User: The target is the transcriptional repressor NrdR: MQCPSCQNTDSRVLESRSADTGKSVRRRRECLNCDFRFTTYERVETVPITVIKRSESKETFSRSKLLNGLIRACEKTCIDNQKIESIVDEIEIQLQQRNMKEVSSSDLGEMVLGQLKGLSEVAYIRFASVYRQFNGINDFVETLETFKPDKKLATVI

The starting minibinder is: SMSEEIERDYDELIEEIKENVKEFKKGGPELEKYYKDMQMLLEVAEEYRELFKYMTVDRQLIVLGAVEAMNAQLIEEFEEAKERVRRRRANQ

The predicted pose of the binder on its target:
């Protein structure tokens, strides 16, 4: 670790402490050349994951985007935010364990649907209907037609 | 009640879509497709609003979510198309 004062690379660690809720290590260091004291932080390197959209465009996987999509799908259902967070955590674990640099949005969606299937039929259908993105406005219209009320039930007097 | 909350959220969404129709119209002929798609979204959203009284709470939630998703998708597509037009004009 290069000293900020004299640029020498030899230092000794005076103290190490857990930081950022255990996500990093804070180290207090002393330069062996000039005795300057400085602080460093060490974190686990995470490999960015690219999501390949249906349009073939690419974007970096975003925990917050996935989390927000799930919050909207689960809104007004029995699924609380703590459960939603655990679903996102599990998805991130699976993506990192596979050591994949890329994932299709379709595959990512199926991973999420697998988590929702036993929890809430409404959340499952809502997520499935919107996460796969519509193939234009006509696809949206056709999808909505499947949820129109049954006319026989609606005309009961 | 849950149904009254959903109806309020949906009515607010319809008002947002109306504003988006006005905004998309400003995109001119090169972006006419997106304006027409937003107009269709508004028409469909208003149609399904009138059907809410015949739907379960679960179906109302699904329709609300789908309209929200289509609105967000159209906004994103419109902004991307605007940027492509700006880049083409900057390169001429």
């Amino acid at each position: 670790m290069q000293c900020p004062s004299c640029q020498n690379t030899d230092s000794r660690v005076l103290e190490s402490r857990s930081a950022d809720t255990g996500k990093s290590v804070r180290r207090r260091r002393e330069c062996l050349n000039c005795d300057f004291r400085f602080t460093t932080y060490e974190r686990v390197e995470t490999v960015p994951i690219t999501v390949i959209k249906r349009s073939e465009s690419k974007e970096t996987f975003s925990r917050s985007k996935l989390l927000n999509g799930l919050i909207r799908a689960c809104e007004k259902t029995c699924i609380d935010n703590q459960k939603i967070e655990s679903i996102v955590d599990e998805i991130e674990i699976q993506l990192q364990q596979r050591n994949m640099k890329e994932v299709s949005s379709s595959d990512l969606g199926e991973m999420v649907l697998g988590q929702l299937k036993g929890l809430s039929e409404v959340a499952y259908i809502r997520f499935a209907s919107v996460y796969r993105q519509f193939n234009g406005i006509n696809d949206f219209v056709e999808t909505l037609e499947t949820f129109k009320p049954d006319k026989k039930l609606a005309t009961v007097i | 009640s849950m149904s009254e909350e959903i109806e309020r959220d949906y009515d607010e969404l319809i008002e947002e879509i109306k504003e988006n129709v006005k905004e998309f119209k400003k995109g001119g002929p090169e972006l006419e497709k997106y304006y027409k798609d937003m107009q269709m979204l508004l028409e469909v959203a208003e149609e399904y609003r009138e059907l809410f009284k015949y739907m379960t709470v679960d179906r109302q939630l699904i329709v609300l979510g789908a309209v929200e998703a289509m609105n967000a998708q159209l906004i994103e597509e419109f902004e991307e198309a605007k940027e492509r037009v700006r880049r083409r004009r900057a390169n001429q």

Where do they meet?

Advisor: The binder's first helix lies by the target's Lys76. Its second and third helices cover the target from Val122 to Pro149, a largely helical stretch that includes Arg126, Phe134, Ile137, Phe140, Leu144, Phe147 and Lys148. Every structure and effect described here is computed, not measured.

User: What does L41I do? The binder's Leu41, in helix 2, rests on the target's Phe140.

Advisor: The mutant ranks about the same, so the starting design remains the template. Ile41 leans toward the target's Ile137, which the binder's Met70 stops touching. One hydrophobic contact seems to replace another.

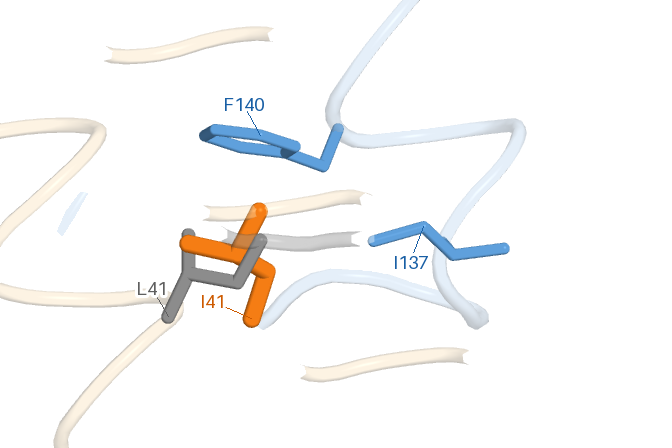
L41I beside the target's Ile137 and Phe140, with the old side chain gray, the new one orange and target residues blue. Here and below, any dashes link polar atoms that lie close in one sampled model; a bond that most other predictions lack is treated as absent in the text.

User: And M40R, where the binder's methionine lies against the target's Ile137?

Advisor: Computed binding goes up, and this mutant becomes the template. Arg40 keeps the same partner, so the contacts don't explain the gain. Arginine may suit the spot because its long stem can cover Ile137 while its charge stays in water.

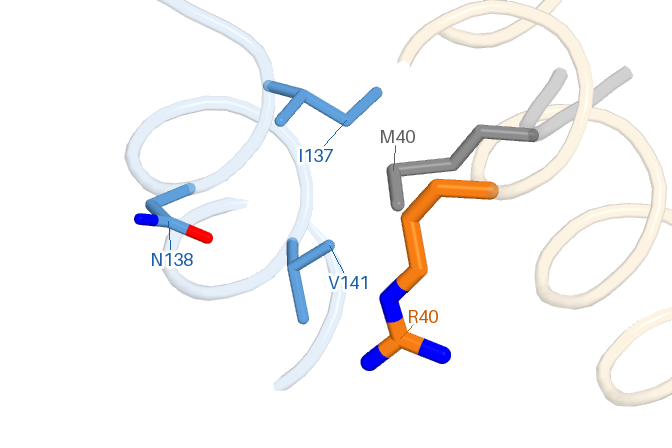
M40R with the target's Ile137, Asn138 and Val141.

User: In helix 3, Gln73 touches the target's Gln133 and Phe134 and hydrogen-bonds to the Phe134 backbone. What about Q73L?

Advisor: It ranks worse and is dropped. Leu73 finds no lasting partner, and the binder's Val44 and Val67 leave the target's Phe140. Leucine's side chain cannot hydrogen-bond, which probably loosens this end of the interface.

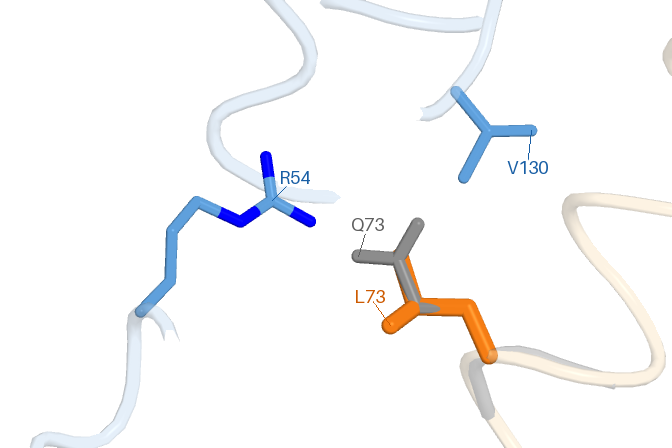
Q73L with the target's Arg54 and Val130, the old binder overlaid on the new pose.

User: Suppose Q73L comes with E76M. The binder's Glu76 only grazes the target's Gln133.

Advisor: The predicted effect is negative, and the template stays. Neither new side chain settles on the target, and the same valines leave Phe140. Methionine does not make up for the missing glutamine.

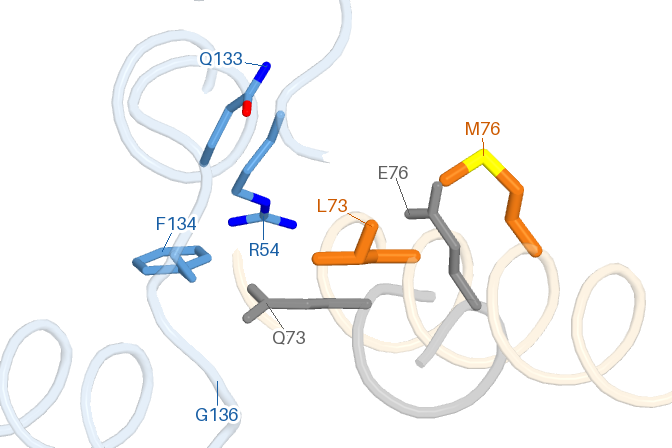
Q73L and E76M with the target's Arg54, Gln133, Phe134 and Gly136.

User: Gly65, in helix 3, just brushes the target's Arg126. How does G65D fare?

Advisor: Computed binding goes down, so Gly65 stays. Asp65 does reach Arg126 and forms a salt bridge, which leaves the loss unexplained by contacts. Perhaps taking a charge out of water in tight quarters costs more than the pairing returns.

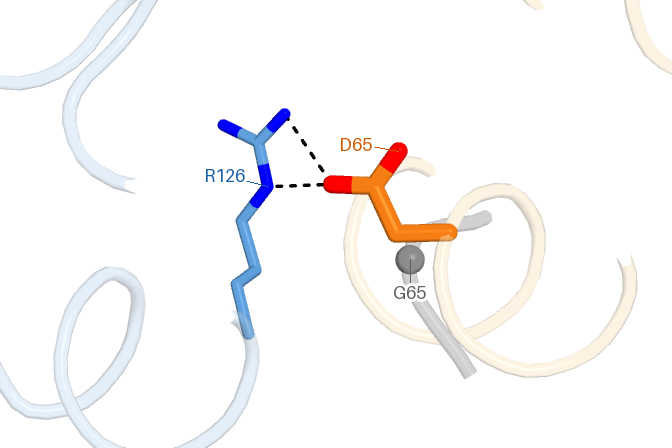
G65D with the target's Arg126.

User: What about Q73M, at the glutamine that bonds to the target's Phe134 backbone?

Advisor: This mutation is predicted to be damaging and is not kept. Met73 still touches Phe134, but the hydrogen bond and the Gln133 contact disappear. Methionine has roughly glutamine's reach, so the polar amide is probably what counts.

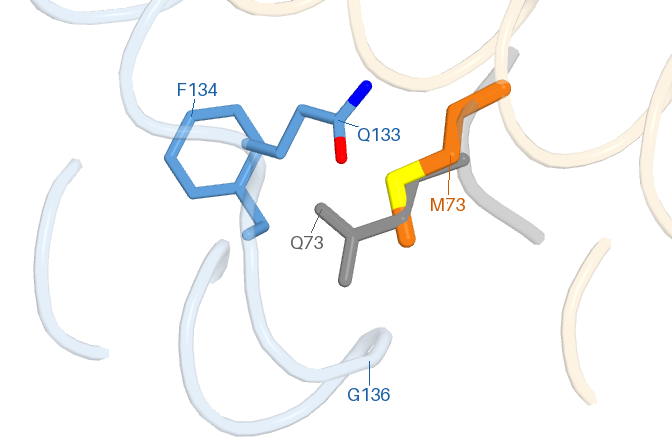
Q73M with the target's Gln133, Phe134 and Gly136.

User: Arg59, early in helix 3, hydrogen-bonds to the backbone of the target's Lys148. What happens with R59M?

Advisor: The ranking holds about steady, and the template is unchanged. Met59 rests on the target's Pro149, while the binder's Glu5 loses its salt bridge to the target's Lys76. Nonpolar contact apparently can stand in for this hydrogen bond.

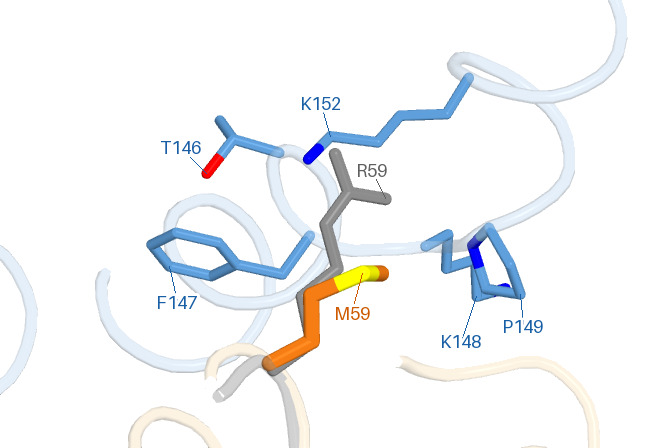
R59M with the target's Thr146, Phe147, Lys148, Pro149 and Lys152.

User: And Y54F? That tyrosine, late in helix 2, sits against the target's Pro149.

Advisor: It is predicted to be tolerated, though it is not adopted. Phe54 keeps Pro149 and also reaches the target's Ala154 and Ile157. The hydroxyl looks dispensable, and extra contact at this edge brings no evident benefit.

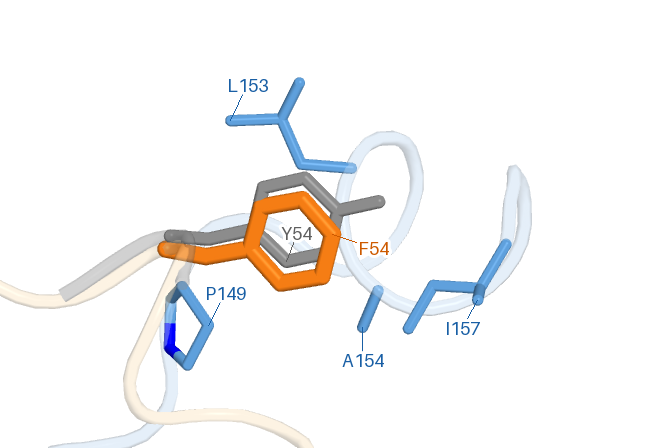
Y54F with the target's Pro149, Leu153, Ala154 and Ile157.

User: What of M2L with E77K? Met2, in helix 1, touches the target's Lys76, while Glu77, in helix 3, has no regular partner.

Advisor: The pair ranks better and joins Arg40 in the template. Leu2 still lies against Lys76 and Lys77 still has no stable contact, so the interface offers no clear explanation. Leucine's fit or the change in charge could help, but neither mutation can be credited alone.

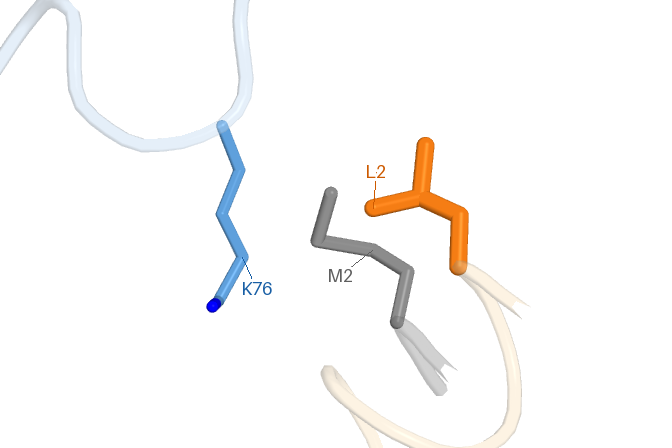
M2L with the target's Lys76.

User: How does L41I behave in this template, where Leu41 still touches the target's Phe140?

Advisor: Again the predicted effect is neutral, and leucine stays. Ile41 turns to the target's Ile137 as before, and the binder's Val63 picks up the target's Leu144. Either hydrophobic shape seems to fit.

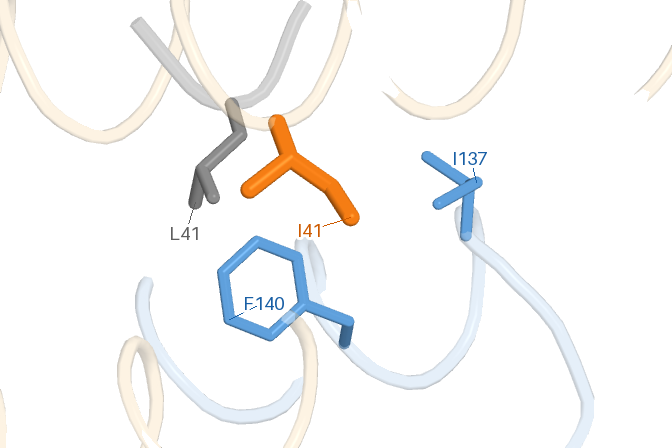
L41I with the target's Ile137 and Phe140.

User: The binder's Tyr48 lies on the target's Leu144 and Lys148, hydrogen-bonding to the backbone of Leu144 and Glu145. Arg59 now rests on the target's Phe147 and bonds to the backbone there and at Lys148. What do Y48S and R59A do together?

Advisor: Computed binding goes down sharply, and the mutant is discarded. The prediction cannot place the binder reliably, so no new contacts can be described. Such short side chains presumably cannot reach the end of the target's helix. Since methionine is tolerated at 59, losing Tyr48 is a likely cause, but the pair doesn't isolate it.

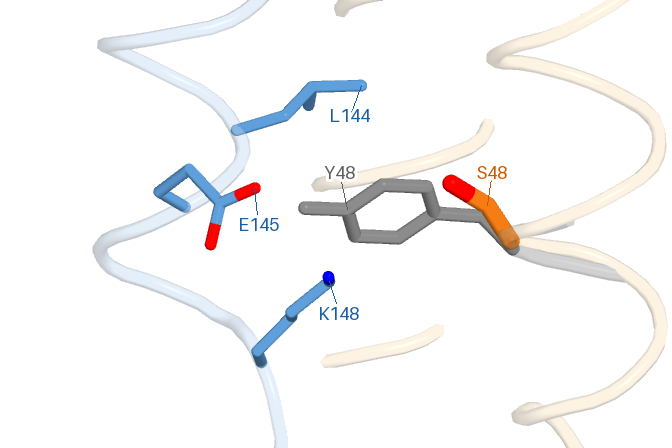
Y48S with the target's Leu144, Glu145 and Lys148, the mutant overlaid on the earlier design's pose.

User: Next door, the binder's Glu47 forms a salt bridge with the target's Lys148. What about E47W?

Advisor: It ranks far worse, so Glu47 stays. Trp47 makes no persistent contact, the binder's Tyr48 loses its backbone hydrogen bonds, and its Leu51 leaves the target's Pro149. Replacing the charge pair with a bulky ring seems to unsettle the whole neighborhood.

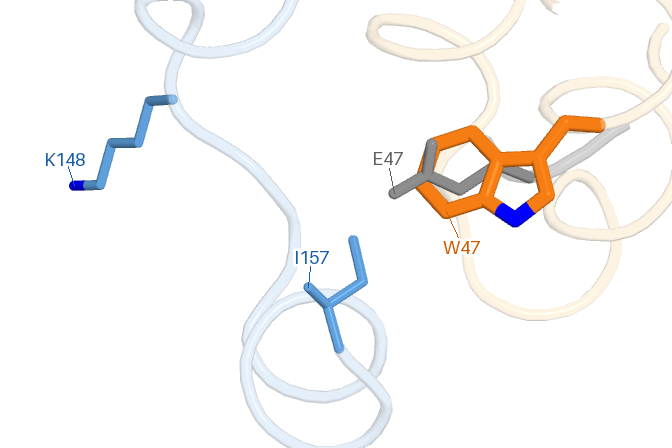
E47W with the target's Lys148 and Ile157.

User: Met70, in helix 3, nestles among the target's Phe134, Ile137 and Phe140. What is predicted for M70R?

Advisor: The effect is strongly negative, and the mutation is rejected. No trustworthy arrangement of the complex emerges. The same swap is favorable at 40, but here the charge would probably be buried among hydrophobic side chains with nothing to pair with.

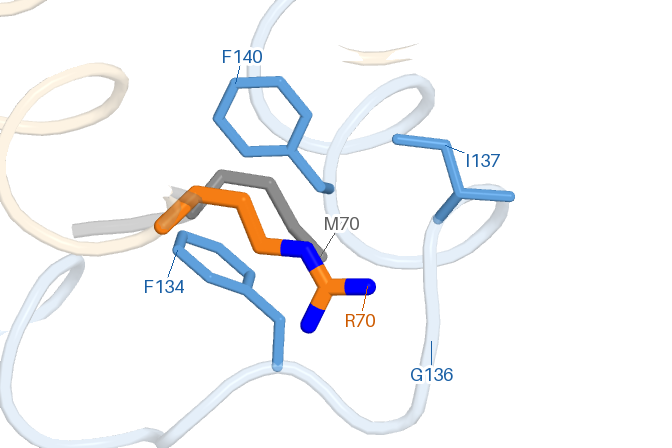
M70R with the target's Phe134, Gly136, Ile137 and Phe140.

User: How about L41M with R59K? Leu41 touches the target's Phe140, and Arg59 holds the backbone at the target's Phe147 and Lys148.

Advisor: Computed binding is essentially level, and the template stands. Met41 keeps Phe140, while Lys59 only skims Phe147 and makes neither hydrogen bond. As with R59M, arginine's bonds look optional.

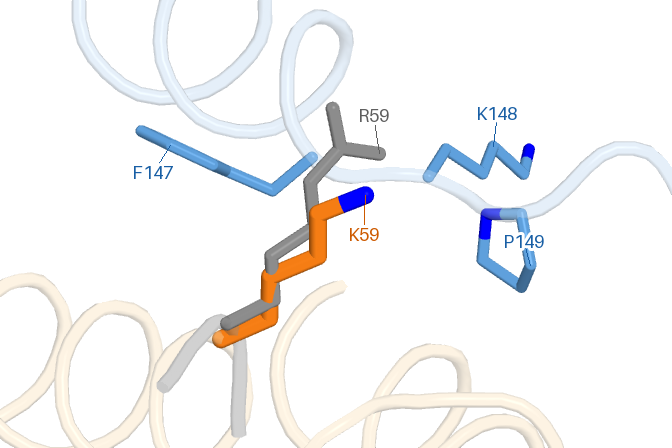
R59K with the target's Phe147, Lys148 and Pro149.

User: Val44, in helix 2, meets the target's Phe140, and Ile62, in helix 3, lies against the target's Val122, Ile125 and Phe147. What do V44S and I62A do?

Advisor: Together they are predicted to be highly damaging, and neither is kept. Ser44 hardly reaches Phe140 or Leu144, and Ala62 retains only Phe147. Smaller side chains probably leave the hydrophobic center underfilled, though each one's share is unknown.

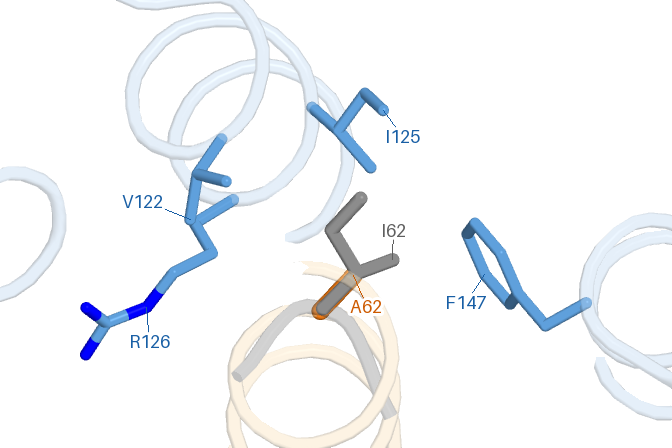
I62A with the target's Val122, Ile125, Arg126 and Phe147.

User: Ala66, midway along helix 3, makes only glancing contact with the target's Ser129, Phe134, Phe140 and Leu144. What about A66L?

Advisor: The mutation is predicted to be advantageous and enters the template. Leu66 presses against the target's Thr143, Leu144 and Phe147, and the binder's Val63 also reaches Leu144. Leucine likely fills a hydrophobic hollow that alanine leaves open. That seems to outweigh the loss of Val44's contact with the target's Phe140 and Tyr48's bond to the target's Glu145.

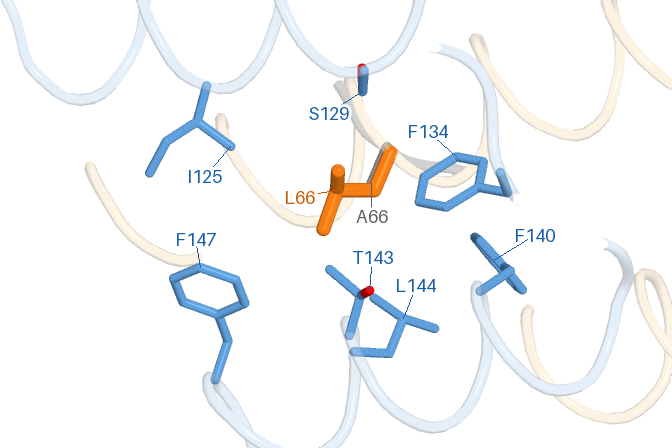
A66L with the target's Ile125, Ser129, Phe134, Phe140, Thr143, Leu144 and Phe147.

User: And Y48A with Q73W? Tyr48 lies on the target's Leu144 and Lys148, Gln73 on its Gln133 and Phe134, and each bonds to the target's backbone.

Advisor: This mutant ranks much worse and is set aside. Ala48 scarcely reaches Lys148, and Trp73 lies on the target's Phe134 and Gly136 without the hydrogen bond. Losing backbone bonds at both ends of the patch is a plausible cause, but the two effects cannot be separated.

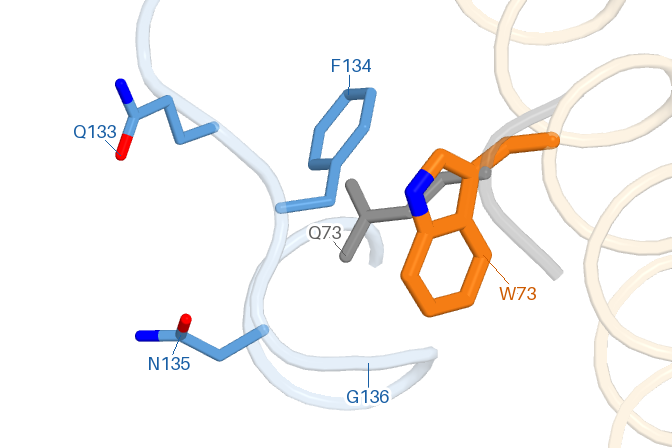
Q73W with the target's Gln133, Phe134, Asn135 and Gly136.

User: What about D37E with K77H? The binder's Asp37 touches the target's Ile137, and its Lys77 now brushes the target's Gln133.

Advisor: The ranking hardly moves, so the template is retained. Glu37 and His77 keep the same contacts, although the binder's Ile6 slips off the target's Lys76. These peripheral positions appear to accept other polar side chains.

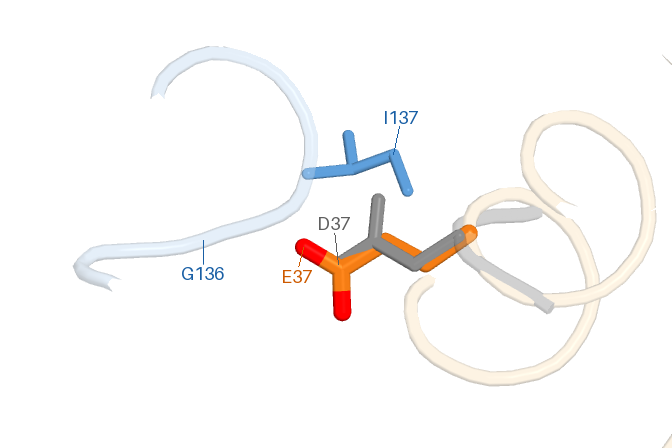
D37E with the target's Gly136 and Ile137.

User: Which design comes out on top?

Advisor: The template carrying M2L, M40R, A66L and E77K ranks far better than the start, and its interface is predicted with confidence. Its sequence is: SLSEEIERDYDELIEEIKENVKEFKKGGPELEKYYKDMQRLLEVAEEYRELFKYMTVDRQLIVLGLVEAMNAQLIEKFEEAKERVRRRRANQ

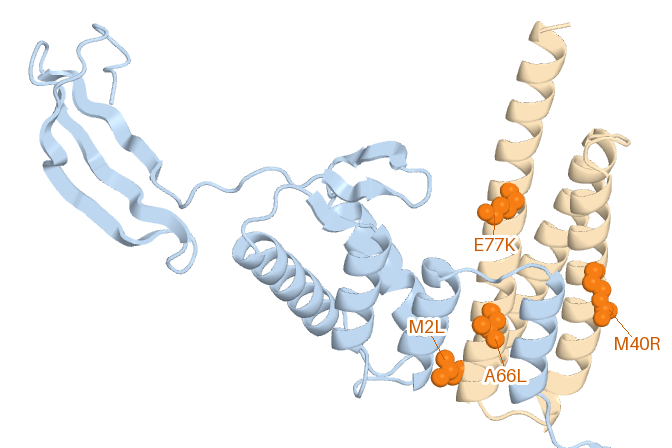
The final complex, with the target pale blue, the binder pale orange and the side chains that differ from the start as orange spheres.

User: So what does this target want from a binder?

Advisor: The predictions favor a well-filled hydrophobic center: Leu66 against the target's Leu144 and Phe147, and Met70 among its Phe134, Ile137 and Phe140. Ile62 and Val44 are worth preserving too, though the evidence covers them only as a pair.

Around that center, they favor specific polar partners: Gln73 for the target's Phe134 backbone, Glu47 for its Lys148, and probably Tyr48 for its Leu144 backbone. At the rim, they favor Arg40, and Leu2 together with Lys77. The binder's position 41 accepts several hydrophobic residues, 54 either tyrosine or phenylalanine, and 59 other long side chains.

They weigh against arginine at 70, aspartate at 65, tryptophan at 47, hydrophobic replacements at 73, and shrinking 44 with 62 or 48 with 59.